The target is a DUF1694 domain-containing protein from Bacillaceae.

Target sequence: MSDDKMDLYLKQGMYGPYETLPEERNFFLGTIRERVLVALTTGQVRQNSVYSIVKEKMQARKNGKLLLNGKIDYSALSKYVKLANDERIEFSIISDLDRSTKIGLVYTADYAVEEEEIYVKDDVFQRSGIIEK

Starting minibinder sequence: MRSEEEVREIYEEFRRFLGRVEIVDDDPENKVEFLAFAMEDFFEENLGLDVDREELRDYLRRDPPDKREVFEEFVRRRLA

This is the structural model for those sequences.
Amino acid sequence: MSDDKMDLYLKQGMYGPYETLPEERNFFLGTIRERVLVALTTGQVRQNSVYSIVKEKMQARKNGKLLLNGKIDYSALSKYVKLANDERIEFSIISDLDRSTKIGLVYTADYAVEEEEIYVKDDVFQRSGIIEK
Amino acid sequence: MRSEEEVREIYEEFRRFLGRVEIVDDDPENKVEFLAFAMEDFFEENLGLDVDREELRDYLRRDPPDKREVFEEFVRRRLA
Repeated sequence: MSDDKMDLYLKQGMYGPYETLPEERNFFLGTIRERVLVALTTGQVRQNSVYSIVKEKMQARKNGKLLLNGKIDYSALSKYVKLANDERIEFSIISDLDRSTKIGLVYTADYAVEEEEIYVKDDVFQRSGIIEK
Repeated sequence: MRSEEEVREIYEEFRRFLGRVEIVDDDPENKVEFLAFAMEDFFEENLGLDVDREELRDYLRRDPPDKREVFEEFVRRRLA
């Protein structure tokens, strides 16, 4: 079967390698990029201070939901849980993902918002190695 | 020294807090652990109560946990 590699390659090439919604949902803690209002890396969540943009997005859009990476120690998550409670925002601790992700926190809508910029691109972000597509 | 009205308001805030919590995990023990952490944090930060996480964990292993019973055991009696 000299064409077995070609059949596998052609199937992959005809449909093309591309990110699927399941891979994107794993990366963004259950949501998809088009719904994300702001995202922080695990390193950013572990900083001592809350990133103020998270509070700003909650105040601008009260009907969102905070998604937190359950692989992070709760002591680091707790300041964002307090923020969500203070702002009366629902939150979910997400720890059933198939693969690890560099994302530690997402504030998400339940429909497409198409935010042009969702990251805080500081030195901590840069150390994560996330490549925007 | 809390009035009955104050206790009622605290219970309603506790209920609203629980309504905002979701823990997505396949392992029941992980869910109990995260919930105990979140509840301990809520009690300390919002009510000033120092609650034993191990006791919370043991109590939350009941299925389903009763919100009123949790409040009576860990909150109301400590508000006196």

All structures and binding effects described here are computed predictions, not experimental measurements.

## Variant 1

In Phe17His + Gly19Tyr + Phe37Ile, the original phenylalanines rest against target Asn85 and Tyr74, respectively, while Gly19 has no stable contact. The combination tends to worsen predicted binding. No reliable complex emerges, so the cause is uncertain, but replacing both phenyl rings may remove useful packing surface.

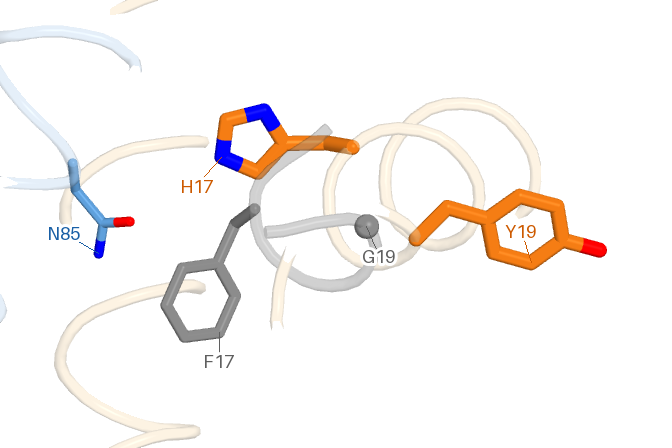
Phe17His + Gly19Tyr near target Asn85, with old side chains in gray, new ones in orange and target residues in blue. Dashes in these pictures mark polar contacts in a single prediction; some don't hold up in repeat predictions, and the text doesn't count them.

## Variant 2

Arg16Tyr + Glu45Asp removes a positive charge near target Arg88 and shortens the acid that pairs with target Lys82. This form is predicted to grip less tightly than the starting design. Its placement is unresolved, leaving unclear why relieving a likely repulsion brings no net benefit.

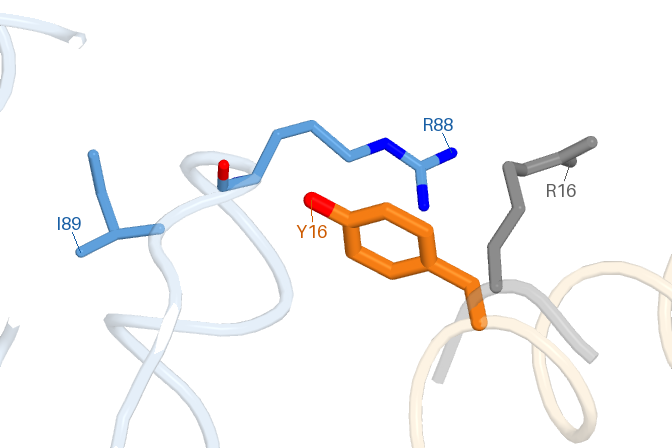
Arg16Tyr beside target Arg88 and Ile89.

## Variant 3

Asp25Asn + Glu45Met neutralizes two binder acids, one hydrogen-bonded to target Ser95 and the other salt-bridged to target Lys82. Modelled with the target, the variant is seemingly a weaker binder. Its contacts cannot be assigned, though methionine's inability to form a salt bridge may contribute.

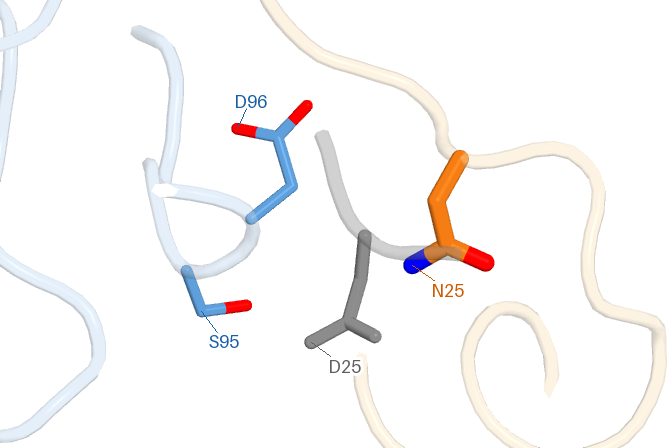
Asp25Asn, overlaid on the earlier pose, with target Ser95 and Asp96.

## Variant 4

Arg20Glu + Glu22Ala + Glu45Val replaces the binder's polar links to target Asn85, Lys65 and Lys82, respectively. Carrying these edits, the binder is impaired in predicted binding and has no well-defined pose. Plausibly, it suffers from giving up salt bridges while placing an acid near target Glu90.

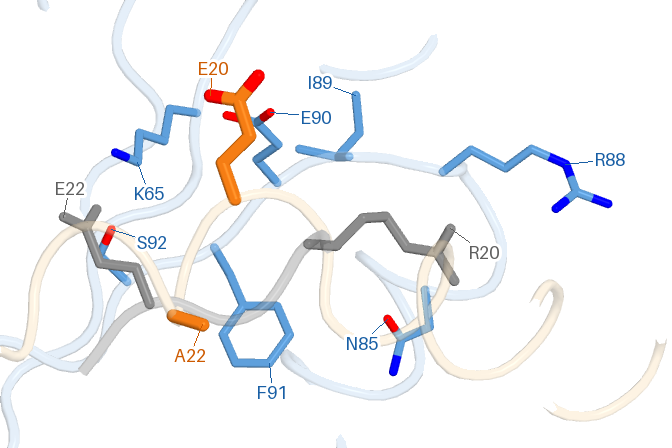
Arg20Glu + Glu22Ala, overlaid on the earlier pose, with target Lys65, Asn85 and Arg88 through Ser92.

## Variant 5

Phe17Tyr + Val24Gln alters the ring against target Asn85 and a strand residue lying against target Ile94 and Asp96. Placed in the starting design, the pair shifts computed binding unfavorably. The new contacts are uncertain, but glutamine favors strands less than valine does and may loosen the backbone pairing with the target.

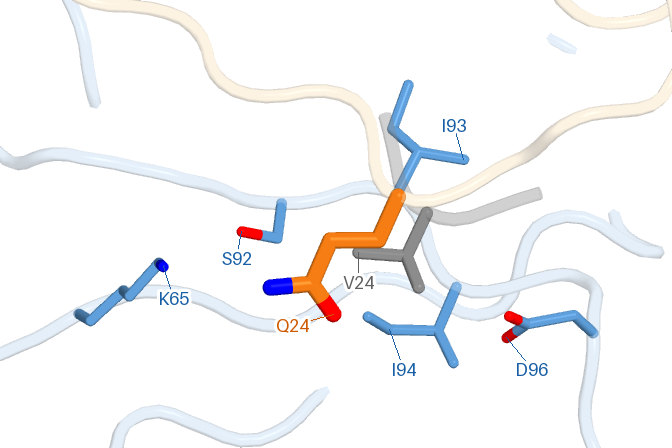
Val24Gln among target Lys65, Ser92, Ile93, Ile94 and Asp96.

## Variant 6

Arg20Thr + Val21Ile + Asp26His changes two binder residues that meet target Phe91, along with an acid close to target Asp96. The edits make predicted binding weaker. No dependable pose results, although threonine is probably too short to reproduce the arginine's packing along target Arg88 through Glu90.

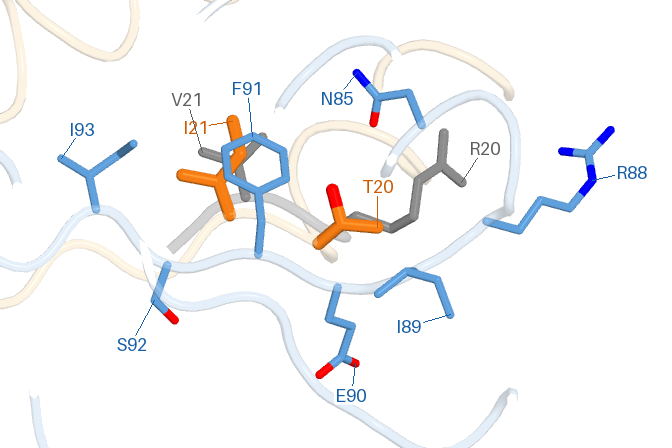
Arg20Thr + Val21Ile, overlaid on the earlier pose, with target Asn85 and Arg88 through Ile93.

## Variant 7

Consider Ile23Tyr + Phe34Tyr, where the isoleucine grazes target Ile93 and the phenylalanine sits against target Gly70 and Ile93. The pair tends to worsen modelled binding. The binder cannot be placed with confidence; two larger, more polar side chains may fit this nonpolar patch poorly.

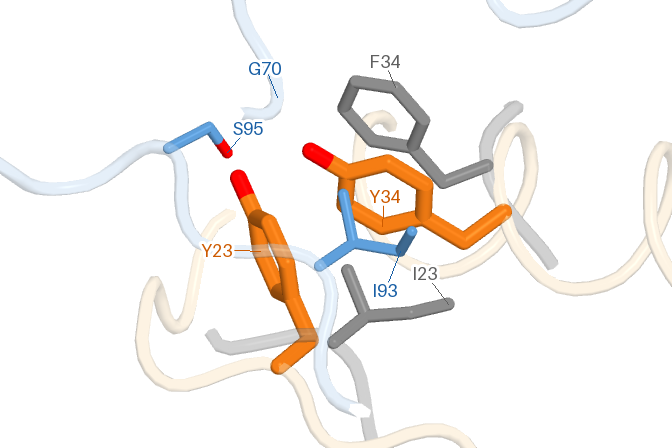
Ile23Tyr + Phe34Tyr, overlaid on the earlier pose, with target Gly70, Ile93 and Ser95.

## Variant 8

In Glu4Pro + Ala38Val, the glutamate has no lasting target contact, and the alanine, on the binder's second helix, only brushes target Tyr74. This form is predicted to grip far more tightly than the starting design and becomes the current lead.

The pose shifts, binder Val38 nestles against target Tyr74 and Phe91, and binder Phe34 reaches target Ser95. Valine's added methyl groups probably fill space beside the aromatic rings, although a contribution from the proline cannot be excluded.

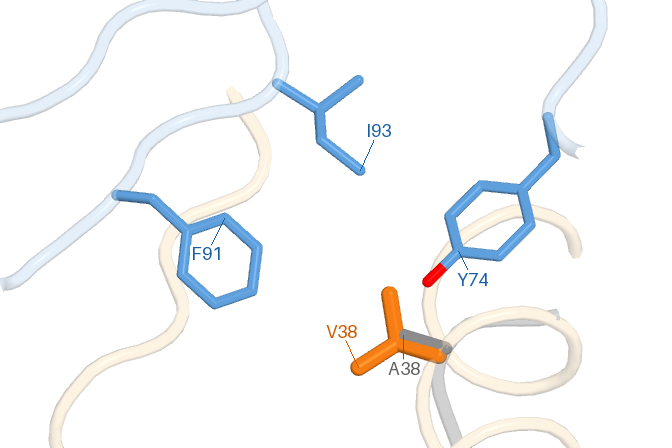
Ala38Val with target Tyr74, Phe91 and Ile93, the old binder overlaid on the new pose.

## Variant 9

Phe42Tyr + Glu54Asp modifies a ring that lightly touches target Asn85 and a third-helix acid with no steady partner on the target. The modelled variant is seemingly a stronger binder, and both edits join the current lead. Binder Tyr42 still only skims target Asn85 and binder Asp54 gains nothing, so the contacts do not explain the improvement.

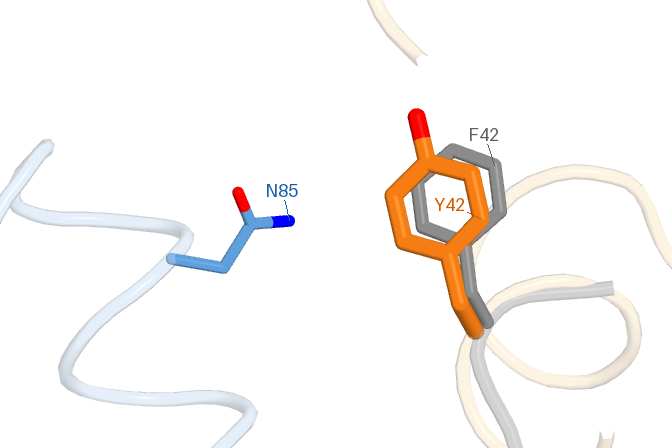
Phe42Tyr beside target Asn85.

## Variant 10

Arg20Lys + Asp25Glu preserves both charges, at positions that hydrogen-bond to target Asn85 and Ser95, respectively. Relative to the current lead, predicted binding is greatly impaired.

Binder Lys20 still lies along target Arg88 and Glu90 but loses the Asn85 bond. Binder Glu25 keeps its bond to target Ser95, while the binder's Val24 backbone loses one. Arginine's branched, hydrogen-bonding tip may matter more than its charge, though neither edit is tested alone.

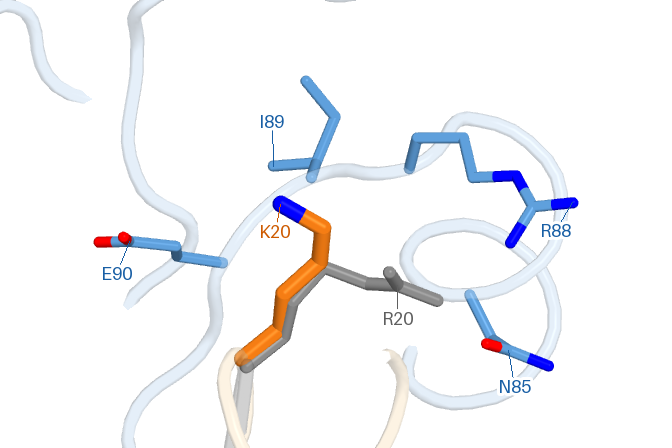
Arg20Lys with target Asn85, Arg88, Ile89 and Glu90.

## Variant 11

Phe37Arg + Glu44Arg replaces a ring against target Tyr74 and an acid with no stable target contact. Placed in the current lead, the pair leaves computed binding about where it was and is not kept.

Binder Arg37 also rests on target Tyr74, suggesting that its long, flat-tipped side chain can stand in for a ring. The pose shifts, trading some contact with target Ser95 for packing between binder Tyr42 and target Asn85.

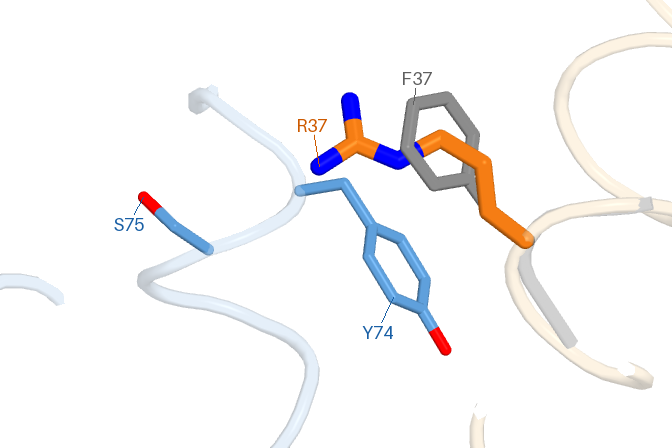
Phe37Arg with target Tyr74 and Ser75, the old binder overlaid on the new pose.

## Variant 12

In Phe17Leu + Glu45Arg, the phenylalanine of the current lead covers target Val81, Asn85 and Phe91, while the glutamate just reaches target Lys82. The edits make predicted binding much weaker. Binder Leu17 no longer meets target Val81, and binder Arg45 puts positive charge against target Lys82. Reduced packing and repulsion could both contribute.

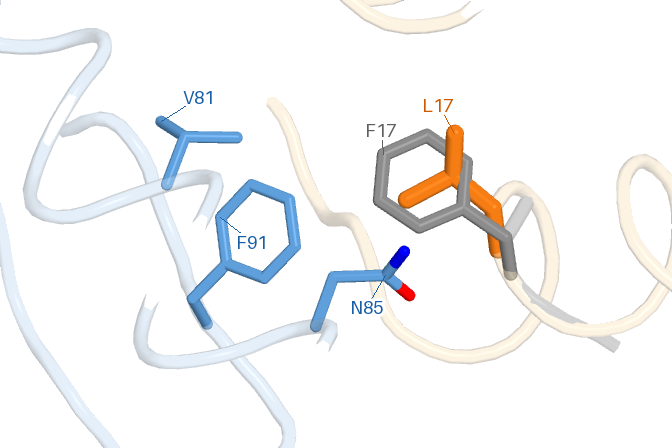
Phe17Leu with target Val81, Asn85 and Phe91.

## Variant 13

Consider Ile23Leu + Glu45Asp, at positions in marginal contact with target Ile93 and Lys82, respectively. Together these edits worsen predicted binding sharply.

Binder Leu23 now lies against target Ile93, and binder Asp45 forms a salt bridge with target Lys82. However, binder Val24, Asp25 and Phe34 all lose interactions with target Ser95. Leucine's different branching may disturb the binder strand, but the contacts alone do not establish a cause.

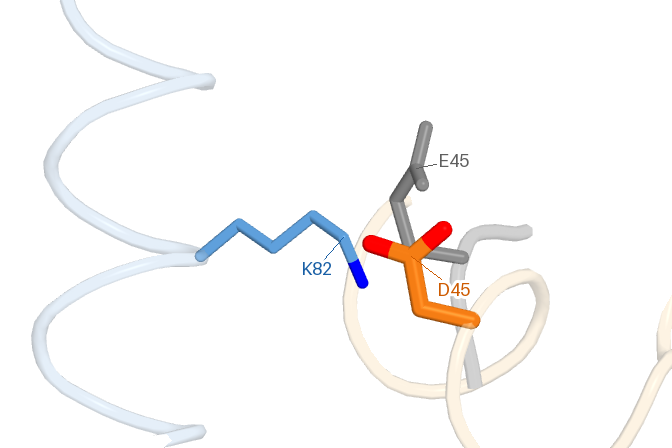
Glu45Asp beside target Lys82.

## Variant 14

Glu45Tyr + Asn46Ile replaces polar residues that graze target Lys82 and Asn85. This form is expected to grip less tightly than the current lead. Binder Tyr45 leans on target Lys82 without offering an opposite charge, and binder Ile46 makes no lasting contact. This polar edge of the target probably offers little to more hydrophobic side chains.

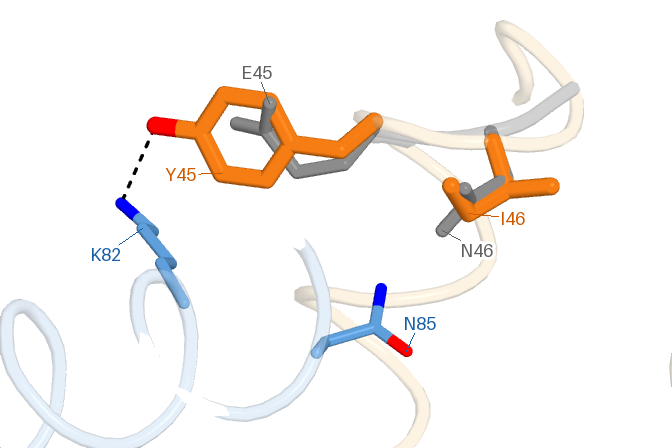
Glu45Tyr + Asn46Ile with target Lys82 and Asn85, the old binder overlaid on the new pose.

## Variant 15

Phe17Met + Arg20Gln + Asp41Asn changes the ring over target Val81, Asn85 and Phe91, the arginine bonded to target Asn85, and an acid against target Tyr74. In the modelled complex, the variant appears to be a far weaker binder.

Binder Met17 retains only target Asn85, while binder Asn41 stays against target Tyr74. Binder Gln20 redirects its side-chain hydrogen bonding to the backbone of target Ala84 and Ile89, and binder Arg16 approaches the like-charged target Arg88. Lost aromatic packing may outweigh the new bonds.

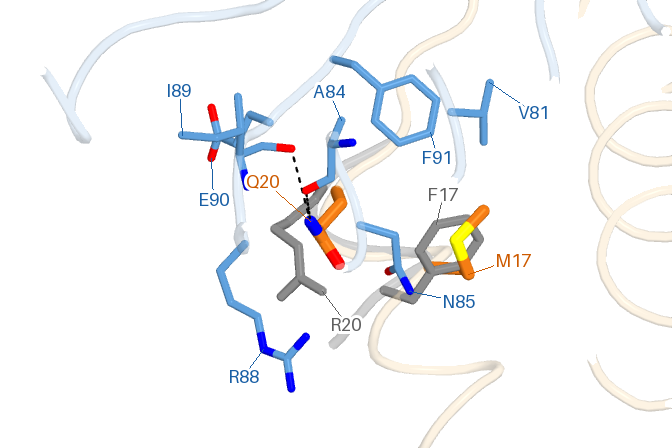
Phe17Met + Arg20Gln with target Val81, Ala84, Asn85 and Arg88 through Phe91.

## Variant 16

In Asn30His + Phe34Thr + Glu45Asp, the asparagine has no steady contact, the phenylalanine covers target Gly70, Ile93 and Ser95, and the glutamate skims target Lys82. Carrying these edits, the binder is improved in predicted binding and becomes the current lead.

Binder His30 brushes target Gly70 and Ser95, binder Thr34 keeps target Ile93, and binder Asp45 salt-bridges to target Lys82. In the shifted pose, binder Lys31 bonds to the backbone of target Tyr9 and binder Lys67 meets target Asp4, while hydrogen bonds to target Ser95 are lost. Variant 13 shares both that loss and the salt bridge, so the newly reached surface is a likelier explanation than Glu45Asp alone.

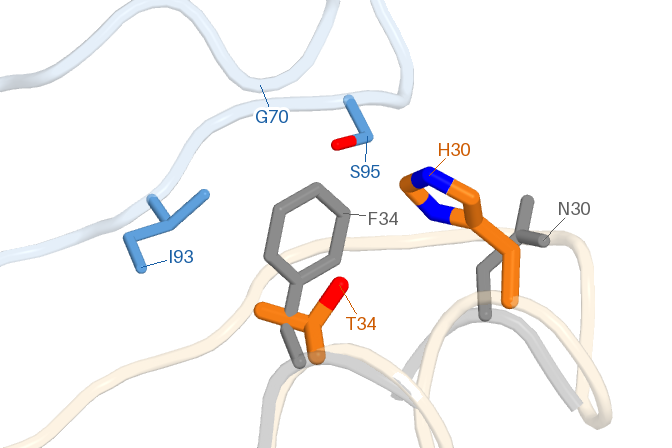
Asn30His + Phe34Thr with target Gly70, Ile93 and Ser95, the old binder overlaid on the new pose.

## Variant 17

Phe37Arg + Asp50Asn + Ala80Gln changes the ring against target Tyr74 and two loop residues without stable target contacts. Introduced into the current lead, the edits leave predicted binding essentially unchanged and are not kept. Binder Arg37 again preserves the packing on target Tyr74, which may explain the tolerance, and the loop positions remain unengaged.

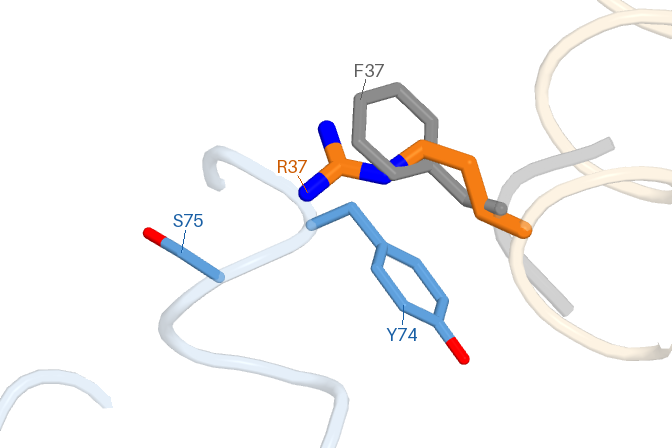
Phe37Arg beside target Tyr74 and Ser75.

## Final design and target preferences

Variant 16 is the best design overall, with far stronger predicted binding than the start. It carries Glu4Pro + Asn30His + Phe34Thr + Ala38Val + Phe42Tyr + Glu45Asp + Glu54Asp.

Final sequence: MRSPEEVREIYEEFRRFLGRVEIVDDDPEHKVETLAFVMEDYFEDNLGLDVDRDELRDYLRRDPPDKREVFEEFVRRRLA

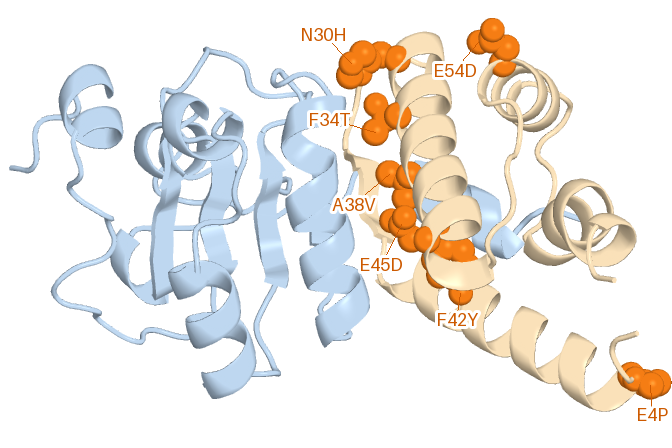
The final complex, with the target in pale blue, the binder in pale orange and side chains that differ from the start as orange spheres.

The predictions favor a binder whose residues 20 to 24 pair, backbone to backbone, with target Phe91, Ile93 and Ser95. Around this segment, they favor binder Phe17 against target Asn85 and Phe91, binder Arg20 bonded to target Asn85, and binder Glu22 paired with target Lys65.

On the binder's second helix, they favor a compact hydrophobic valine at 38 and a hydrogen-bonding aspartate at 41, both against target Tyr74, with an acid at 45 facing target Lys82. Binder Tyr42 and Asn46 add contacts to target Asn85. Binder position 37 accepts phenylalanine or arginine, and position 34 need not be aromatic.

The predictions disfavor variants that replace binder Phe17, Arg20 or Ile23, even conservatively, or that put a neutral or positive side chain at 45. Because every variant combines edits, these preferences for single positions remain inferences.